# Substitutions in a minibinder against ribosomal-protein-alanine N-acetyltransferase

The target was ribosomal-protein-alanine N-acetyltransferase from Chloroflexus.

Target sequence: MYYFIEPMREEDIPAVQEIERQSQMAPWSALTYRREIRNRQSCRYVVARADTQLPDGTPPATDYPLLLRLLQRIGLVAPAATSTAPIVGYGGIWLNETSGHITTIAVAPAHRRRGVGELILNALIDGAYELNAQYLSLEVRVSNLTAQRLYLKYGFRPVGQRTNYYVDNHEDALVMWTDPITTTSYKERLCELRRQLHERLRQQVDQVVVGSPSNGPTVG

Starting binder sequence: MTLREALKRAFEEANELLKETGNKDTSFKFFGDDDDDSDVSEEEANKIAKFMPKMVLFDKKKKRLL

A model of the two together, with the target as the first chain:
């Protein structure tokens, strides 16, 4: 199973809304998604796809954004080779003043805990640099310890809490911010985290290569 | 000032805005422990202070994460 990131397109919105529904979130209208996608000055929205038929011999990018790598290959083949691979996750970032605020990261239930959320996070961090953000910020459920550990790994730290933030169960949100992402120190940390992620994703593919693609026999 | 001091001000302004709009169901709690970060410029502190009012005004839908 190969996972890869692409820019979100307006035709992707119905599939995105299905993942949104599966993630117990307050829904956005299709109009809201279109406005976010079209706002290239302040927003970056992406989808994650799962496929068993990526081009052979394509190495994972070590220090380059997956979106840049994918765009280069699509530009050679033509956009009409748009993947038929299902969308399995999505995410977005909004430049709010000086902070790239991650508005959402969601992964379809069948594809969780396979590095897809981390892959989306990395693409959104690239979006933050493209938008000239100085910081990253987000909210996360206080009960979502898995996501919190991921964000701590990427340099987010708790700075506060929003009480009764989530509509479904009135759960609090933990508010998390990074230190400046423009420092050499942060960029070196990010480079090492990306190397580790790509190694884990490569090992995950190698373990499945002998058998058919499946969600059953995963290591993780 | 520090990043944390700028965020503290931003949280306070967000709470004032929530009161003015009649929203009593939610509030912002700032965590102040162990937080002498690097100094931020006055310009950067002003941008950070504007962050939370924008989250109140433009966060018309609930935040969604993993």
């Amino acid at each position: 199973m190969y996972y890869f990131i692409e820019p979100m397109r307006e035709e992707d919105i119905p599939a995105v809304q299905e993942i949104e529904r599966q993630s117990q979130m307050a829904p956005w209208s299709a109009l809201t998604y279109r406005r976010e996608i079209r706002n290239r000055q302040s927003c970056r929205y992406v989808v994650a796809r799962a496929d068993t038929q990526l081009p052979d011999g394509t190495p994972p990018a070590t220090d380059y954004p997956l979106l840049l790598r994918l765009l280069q290959r699509i530009g050679l083949v033509a956009p009409a080779a748009t993947s038929t691979a299902p969308i399995v996750g999505y995410g977005g970032i909004w430049l709010n003043e000086t902070s790239g605020h991650i508005t959402t990261i969601a992964v379809a239930p069948a594809h969780r805990r396979r590095g897809v959320g981390e892959l989306i996070l990395n693409a959104l961090i690239d979006g933050a640099y493209e938008l000239n953000a100085q910081y990253l910020s987000l909210e996360v459920r206080v009960s979502n310890l898995t996501a919190q550990r991921l964000y701590l790994k990427y340099g987010f730290r708790p700075v506060g809490q929003r009480t009764n933030y989530y509509v479904d169960n009135h759960e609090d949100a933990l508010v998390m911010w990074t230190d400046p992402i423009t420092t050499t120190s942060y960029k070196e940390r990010l480079c090492e985290l990306r190397r580790q992620l790509h190694e884990r994703l490569r090992q995950q593919v190698d373990q499945v290569v002998v058998g058919s693609p499946s969600n059953g026999p995963t290591v993780g | 000032m520090t990043l944390r001091e700028a965020l503290k001000r931003a949280f306070e302004e967000a709470n004032e805005l929530l009161k003015e709009t009649g929203n009593k169901d939610t509030s912002f709690k700032f965590f102040g422990d162990d937080d002498d970060d690097s100094d931020v410029s006055e310009e950067e502190a002003n941008k950070i202070a504007k962050f939370m009012p924008k989250m109140v005004l433009f966060d018309k839908k609930k935040k969604r994460l993993l």

All structures and binding effects described here were predicted by computation, and none was measured.

## Step 1: F11L and S27H

Together, F11L in helix 1 and S27H in the following loop were predicted to be damaging. F11 had rested against target V159, G160 and V175, whereas the smaller leucine only grazed the first two. H27 kept serine's hydrogen bonds to target T163, so lost hydrophobic packing seemed the likelier cause.

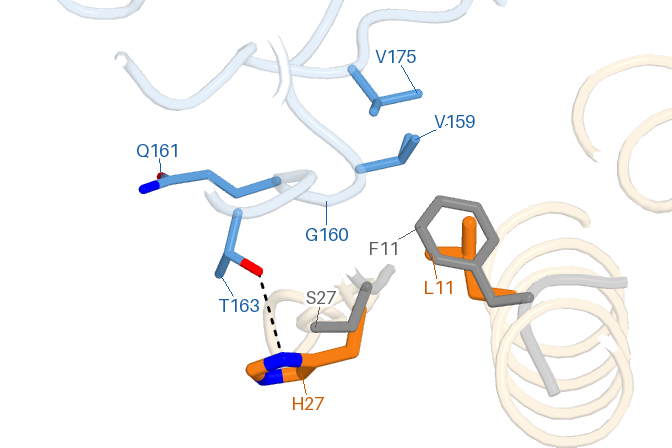
F11L and S27H near target V159, G160, T163 and V175, with old side chains gray, new ones orange and target residues blue. Throughout, dashed lines are the polar contacts of just the one model drawn; a bond that most other predictions lack is treated as absent in the text.

## Step 2: F28Y and L65D

F28Y with L65D was predicted to be tolerated, leaving the starting design as the incumbent. On the binder's strand, Y28 still lay against target R162 and added a hydrogen bond to it, as did binder T26. Position 65, in the C-terminal tail, made no stable contact with either side chain.

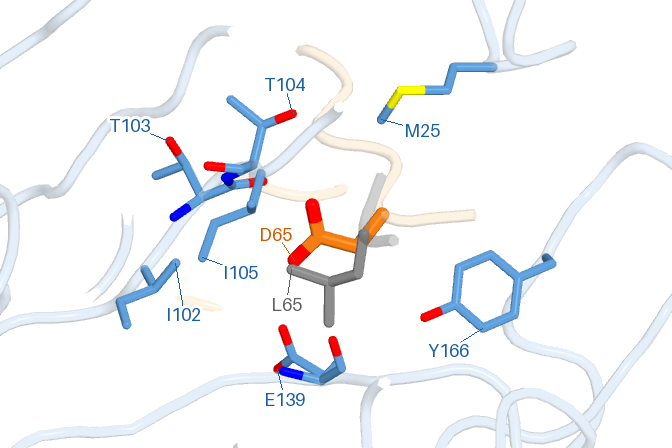
L65D with target M25, T104, E139 and Y166.

## Step 3: D25S and F28D

The prediction for D25S with F28D was severely damaging. Loop residue D25 had made a backbone hydrogen bond to target N164, and F28 had leaned on target R162. The variant could not be placed reliably, so its contacts were unknown. Aspartate might seem a natural partner for arginine, but it probably could not replace the ring's broad packing surface.

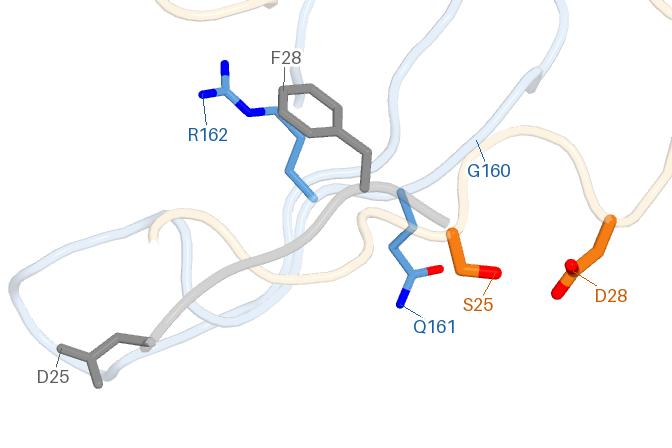
D25S and F28D overlaid on the incumbent's pose, near target G160, Q161 and R162.

## Step 4: R64A and L66I

Two tail substitutions, R64A and L66I, were predicted to be tolerated but were not kept. Alanine gave up a salt bridge to target E20, hydrogen bonds to A26 and Y33, and packing against A26 and W28. Previously unengaged, binder position 66 now met target P27. Either that compensated, or R64 mattered less than its contacts suggested.

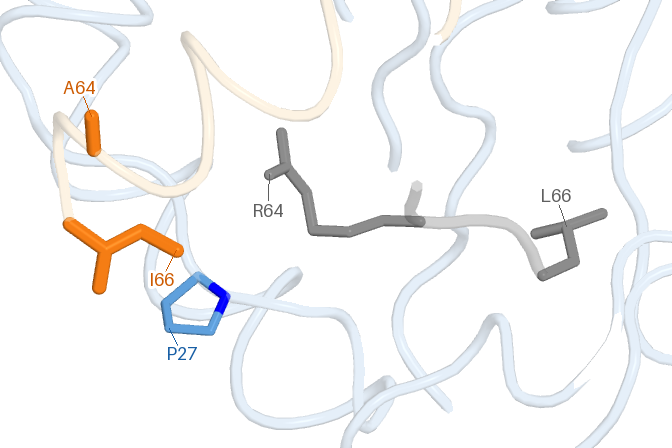
R64A and L66I near target P27, with the old binder overlaid on the new pose.

## Step 5: F30Y and L66M

Combining F30Y on the strand with L66M in the tail was predicted to be damaging. Either ring at position 30 only brushed target V159 and G160, while M66 gained glancing contact with target M25, E139 and Y166. These contacts did not explain the decline.

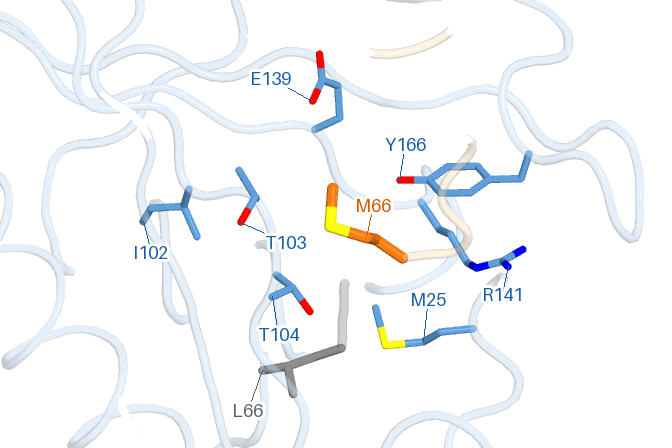
L66M near target M25, E139 and Y166, with the old binder overlaid on the new pose.

## Step 6: K63R and R64K

The swap of K63R and R64K was predicted to be neutral, and the incumbent stayed. K64 lost arginine's contacts around target E20 and W28, while the formerly free position 63 hydrogen-bonded to the backbone of target Y165. Again, the R64 network appeared replaceable.

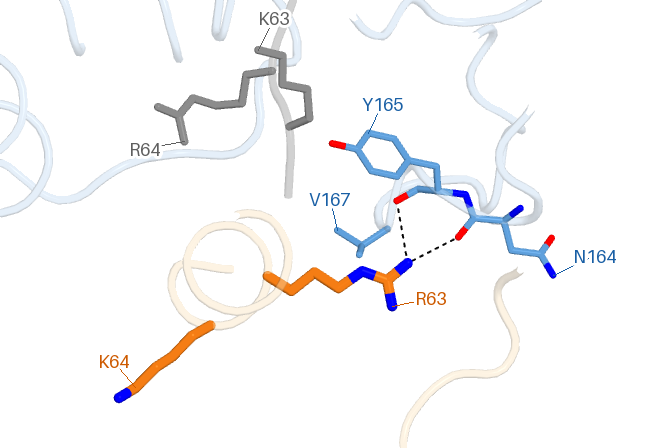
K63R and R64K near target N164, Y165 and V167, with the old binder overlaid on the new pose.

## Step 7: K29F and E44H

K29F on the strand and E44H in helix 2 were jointly predicted to be damaging. F29 preserved the backbone pairing with target Q161 and the contact with T163. E44 had hydrogen-bonded to target T98 and packed against T98 and Y135, but histidine met only Q134, making this substitution the stronger suspect.

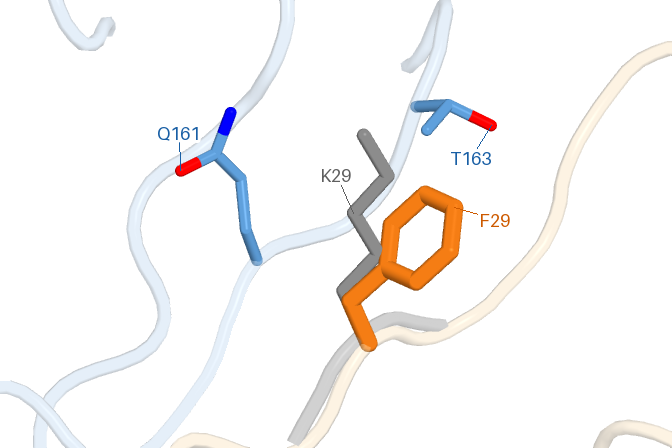
K29F beside target Q161 and T163.

## Step 8: R4E and F51Q

R4E with F51Q was predicted to be severely damaging. In helix 1, R4 had hydrogen-bonded to the backbone of target P158, close to the like-charged R157. In helix 2, F51 had nestled among target N96, S99, H101 and W177. No dependable binding arrangement emerged for the variant. Any charge relief from glutamate was plausibly outweighed by losing these contacts.

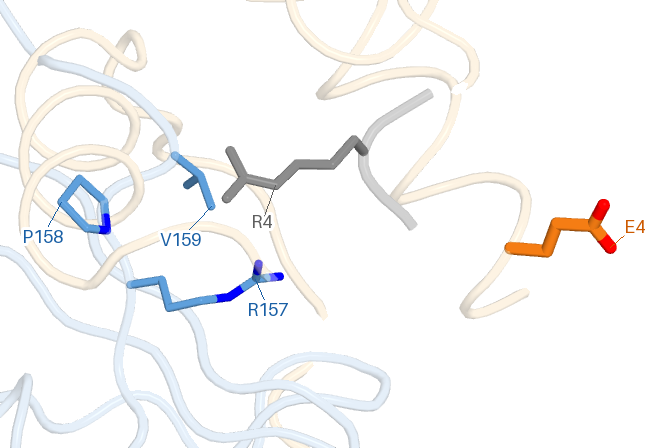
R4E overlaid on the incumbent's pose, near target R157, P158 and V159.

## Step 9: M55L and K63M

M55L with K63M was predicted to be advantageous, and this variant became the incumbent. In helix 2, L55 kept methionine's contact with target H101 but not W94. In the tail, M63 settled against target A26 and V167, where lysine had found no lasting partner. The new nonpolar contact or leucine's lower flexibility may have helped, but neither was tested alone.

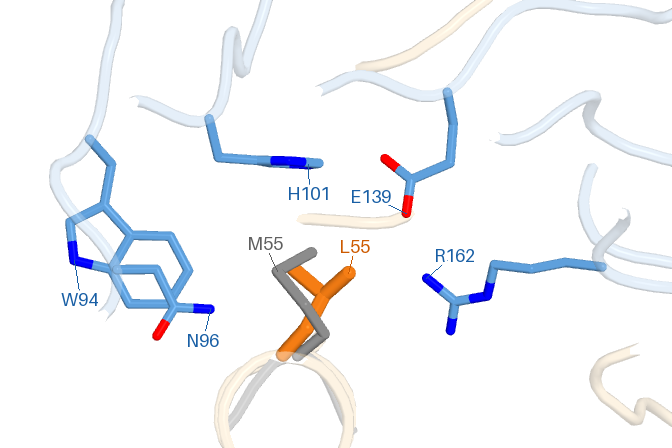
M55L among target W94, N96, H101, E139 and R162.

## Step 10: F28Y and M63R

Adding F28Y and M63R was predicted to be advantageous, and both were carried forward. Y28 retained packing on target R162, hydrogen-bonded to it and reached V175. Binder T26 also bonded to that arginine. R63 gave up methionine's packing and merely skimmed target A26 and W28. The contacts pointed to tyrosine, yet it had brought no gain alongside L65D in step 2, so the credit remained uncertain.

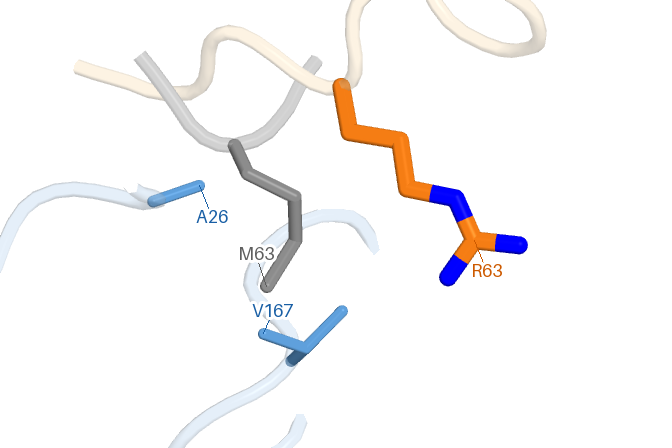
M63R near target A26 and V167.

## Step 11: D34A and F58R

D34A and F58R were predicted to be tolerated, without displacing the incumbent. Loop position 34 had no stable target contact before or after. In helix 2, F58 had packed against target W28, W94 and T103, whereas arginine kept W94 and formed a salt bridge with E36. Charge pairing apparently offset the lost aromatic contact.

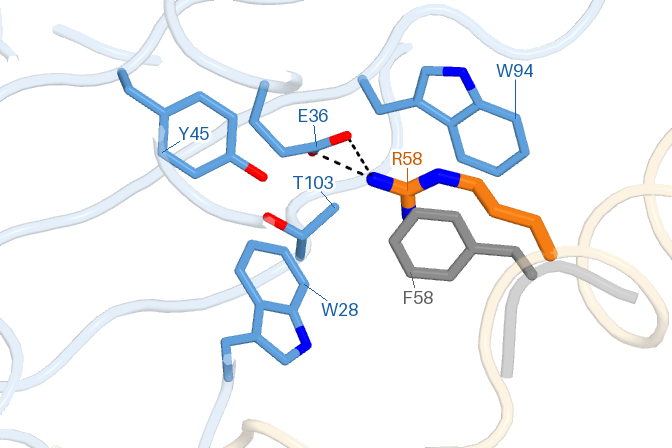
F58R among target W28, E36, W94 and T103.

## Step 12: K50R and F58R

Paired with K50R, F58R was again predicted to be tolerated, and neither was kept. R58 made the same trade as before. In helix 2, R50 retained lysine's packing against target E97 and added a salt bridge. Such bridges often yield little, because charged groups must shed water to form them.

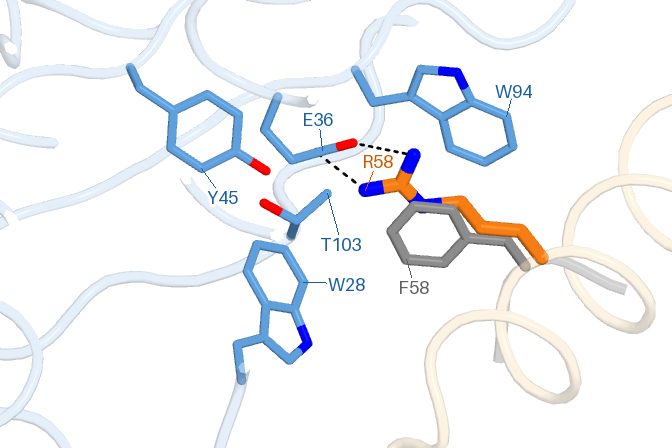
F58R with target W28, E36, Y45 and W94.

## Step 13: R4V and L55R

The combination of R4V and L55R was predicted to be damaging. Valine lost the hold on target P158 and V159, only grazing R157. R55 still lay against target H101 and gained hydrogen bonds to H101 and Y165 and a salt bridge to E139, but binder I48 lost contact with target W177. The lost contacts, or the cost of confining a charge, may have outweighed the new bonds.

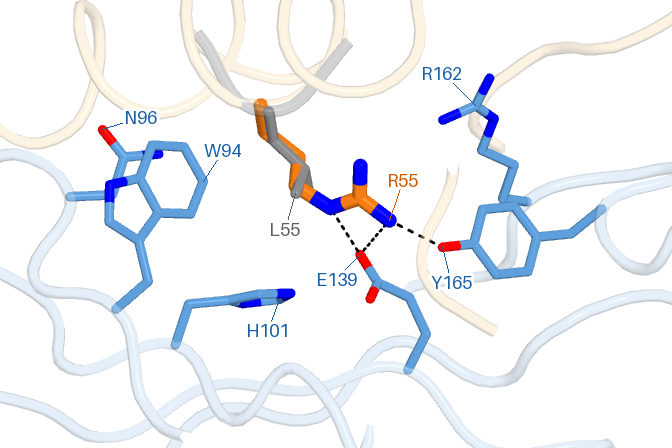
L55R among target W94, H101, E139 and Y165.

## Step 14: D25K and R63K

D25K with R63K was predicted to be severely damaging. K25 kept the backbone hydrogen bond to target N164, and K63, like arginine, only brushed target A26, so the contacts offered no explanation. Both steps that replaced binder D25 fared very badly, hinting that aspartate mattered there, although neither isolated it.

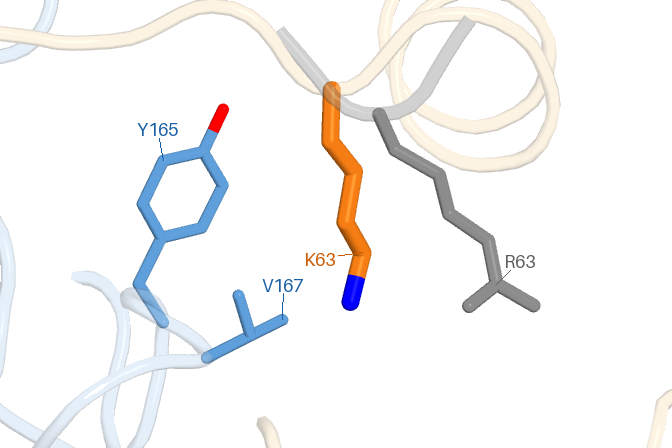
R63K near target Y165 and V167.

## Step 15: L55Y and L65V

For L55Y with L65V, the predicted effect was damaging. Y55 kept contact with target H101 and added hydrogen bonds to E139 and Y165, while binder F58 slipped off target W28. In the incumbent, L65 had come to rest on target Y166 and V167, contacts the shorter valine lost. Crowding at position 55 or a loosened tail could have been responsible.

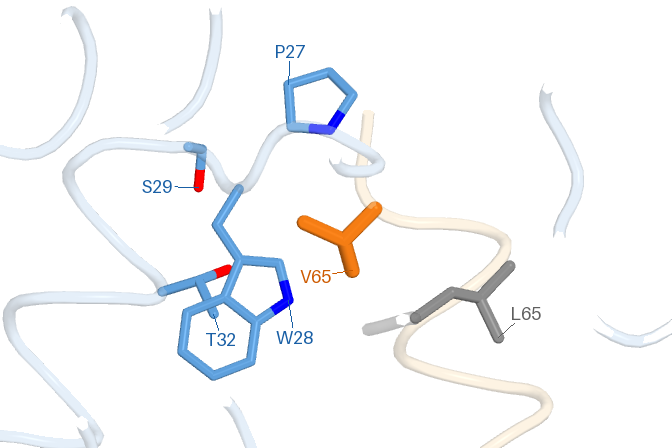
L65V near target P27, W28, S29 and T32, with the old binder overlaid on the new pose.

## Step 16: L7F and K29H

L7F in helix 1 with K29H on the strand was predicted to be damaging. F7 still touched target V159 and W177, and H29 kept its backbone bond to target Q161. However, binder L3 lost target Y135, and binder R4 lost target P158 and V159, suggesting that the bulkier ring displaced the start of the helix.

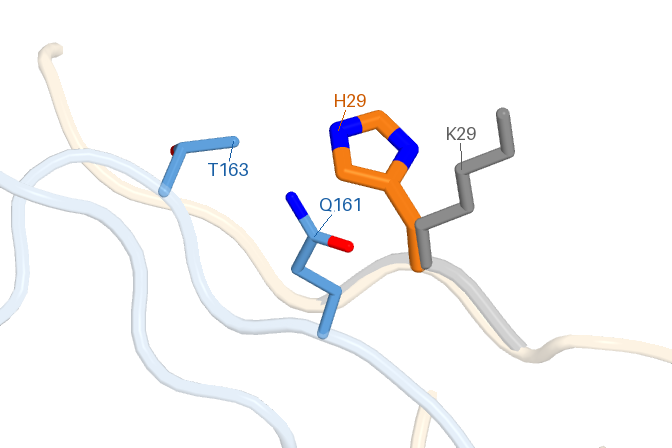
K29H beside target Q161 and T163.

## The resulting design: F28Y, M55L and K63R

The incumbent from step 10 was the best design overall, predicted to be far better than the start.

Final binder sequence: MTLREALKRAFEEANELLKETGNKDTSYKFFGDDDDDSDVSEEEANKIAKFMPKLVLFDKKKRRLL

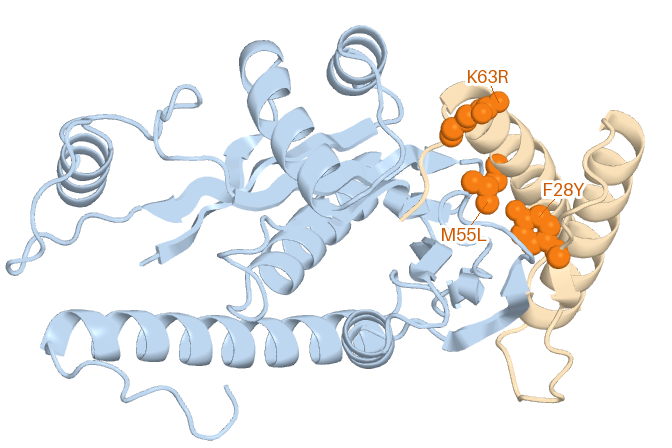
The final complex, with the target pale blue, the binder pale orange and the side chains of F28Y, M55L and K63R as orange spheres.

## What this target wants from a binder

Because substitutions came in pairs, preferences at single positions remained inferences. The predictions favored fitted hydrophobic side chains at binder L3, L7, F11, F31 and I48, covering the target surface around Y135, V159, V175 and W177. They also favored backbone pairing from binder positions 27, 29 and 31 to target T163, Q161 and V159, with an aromatic ring at binder position 28 against target R162. Beside target H101, the preferred binder residues were aromatic F51 and compact, nonpolar L55.

Binder positions 50, 58 and 64 accepted some change, whereas R4, D25 and E44 appeared worth preserving. The predictions disfavored variants that shrank F11, enlarged L7, replaced the rings at 28 or 51 with small polar groups, or put arginine or tyrosine at 55. Overall, they favored keeping close packing over exchanging it for extra hydrogen bonds or salt bridges.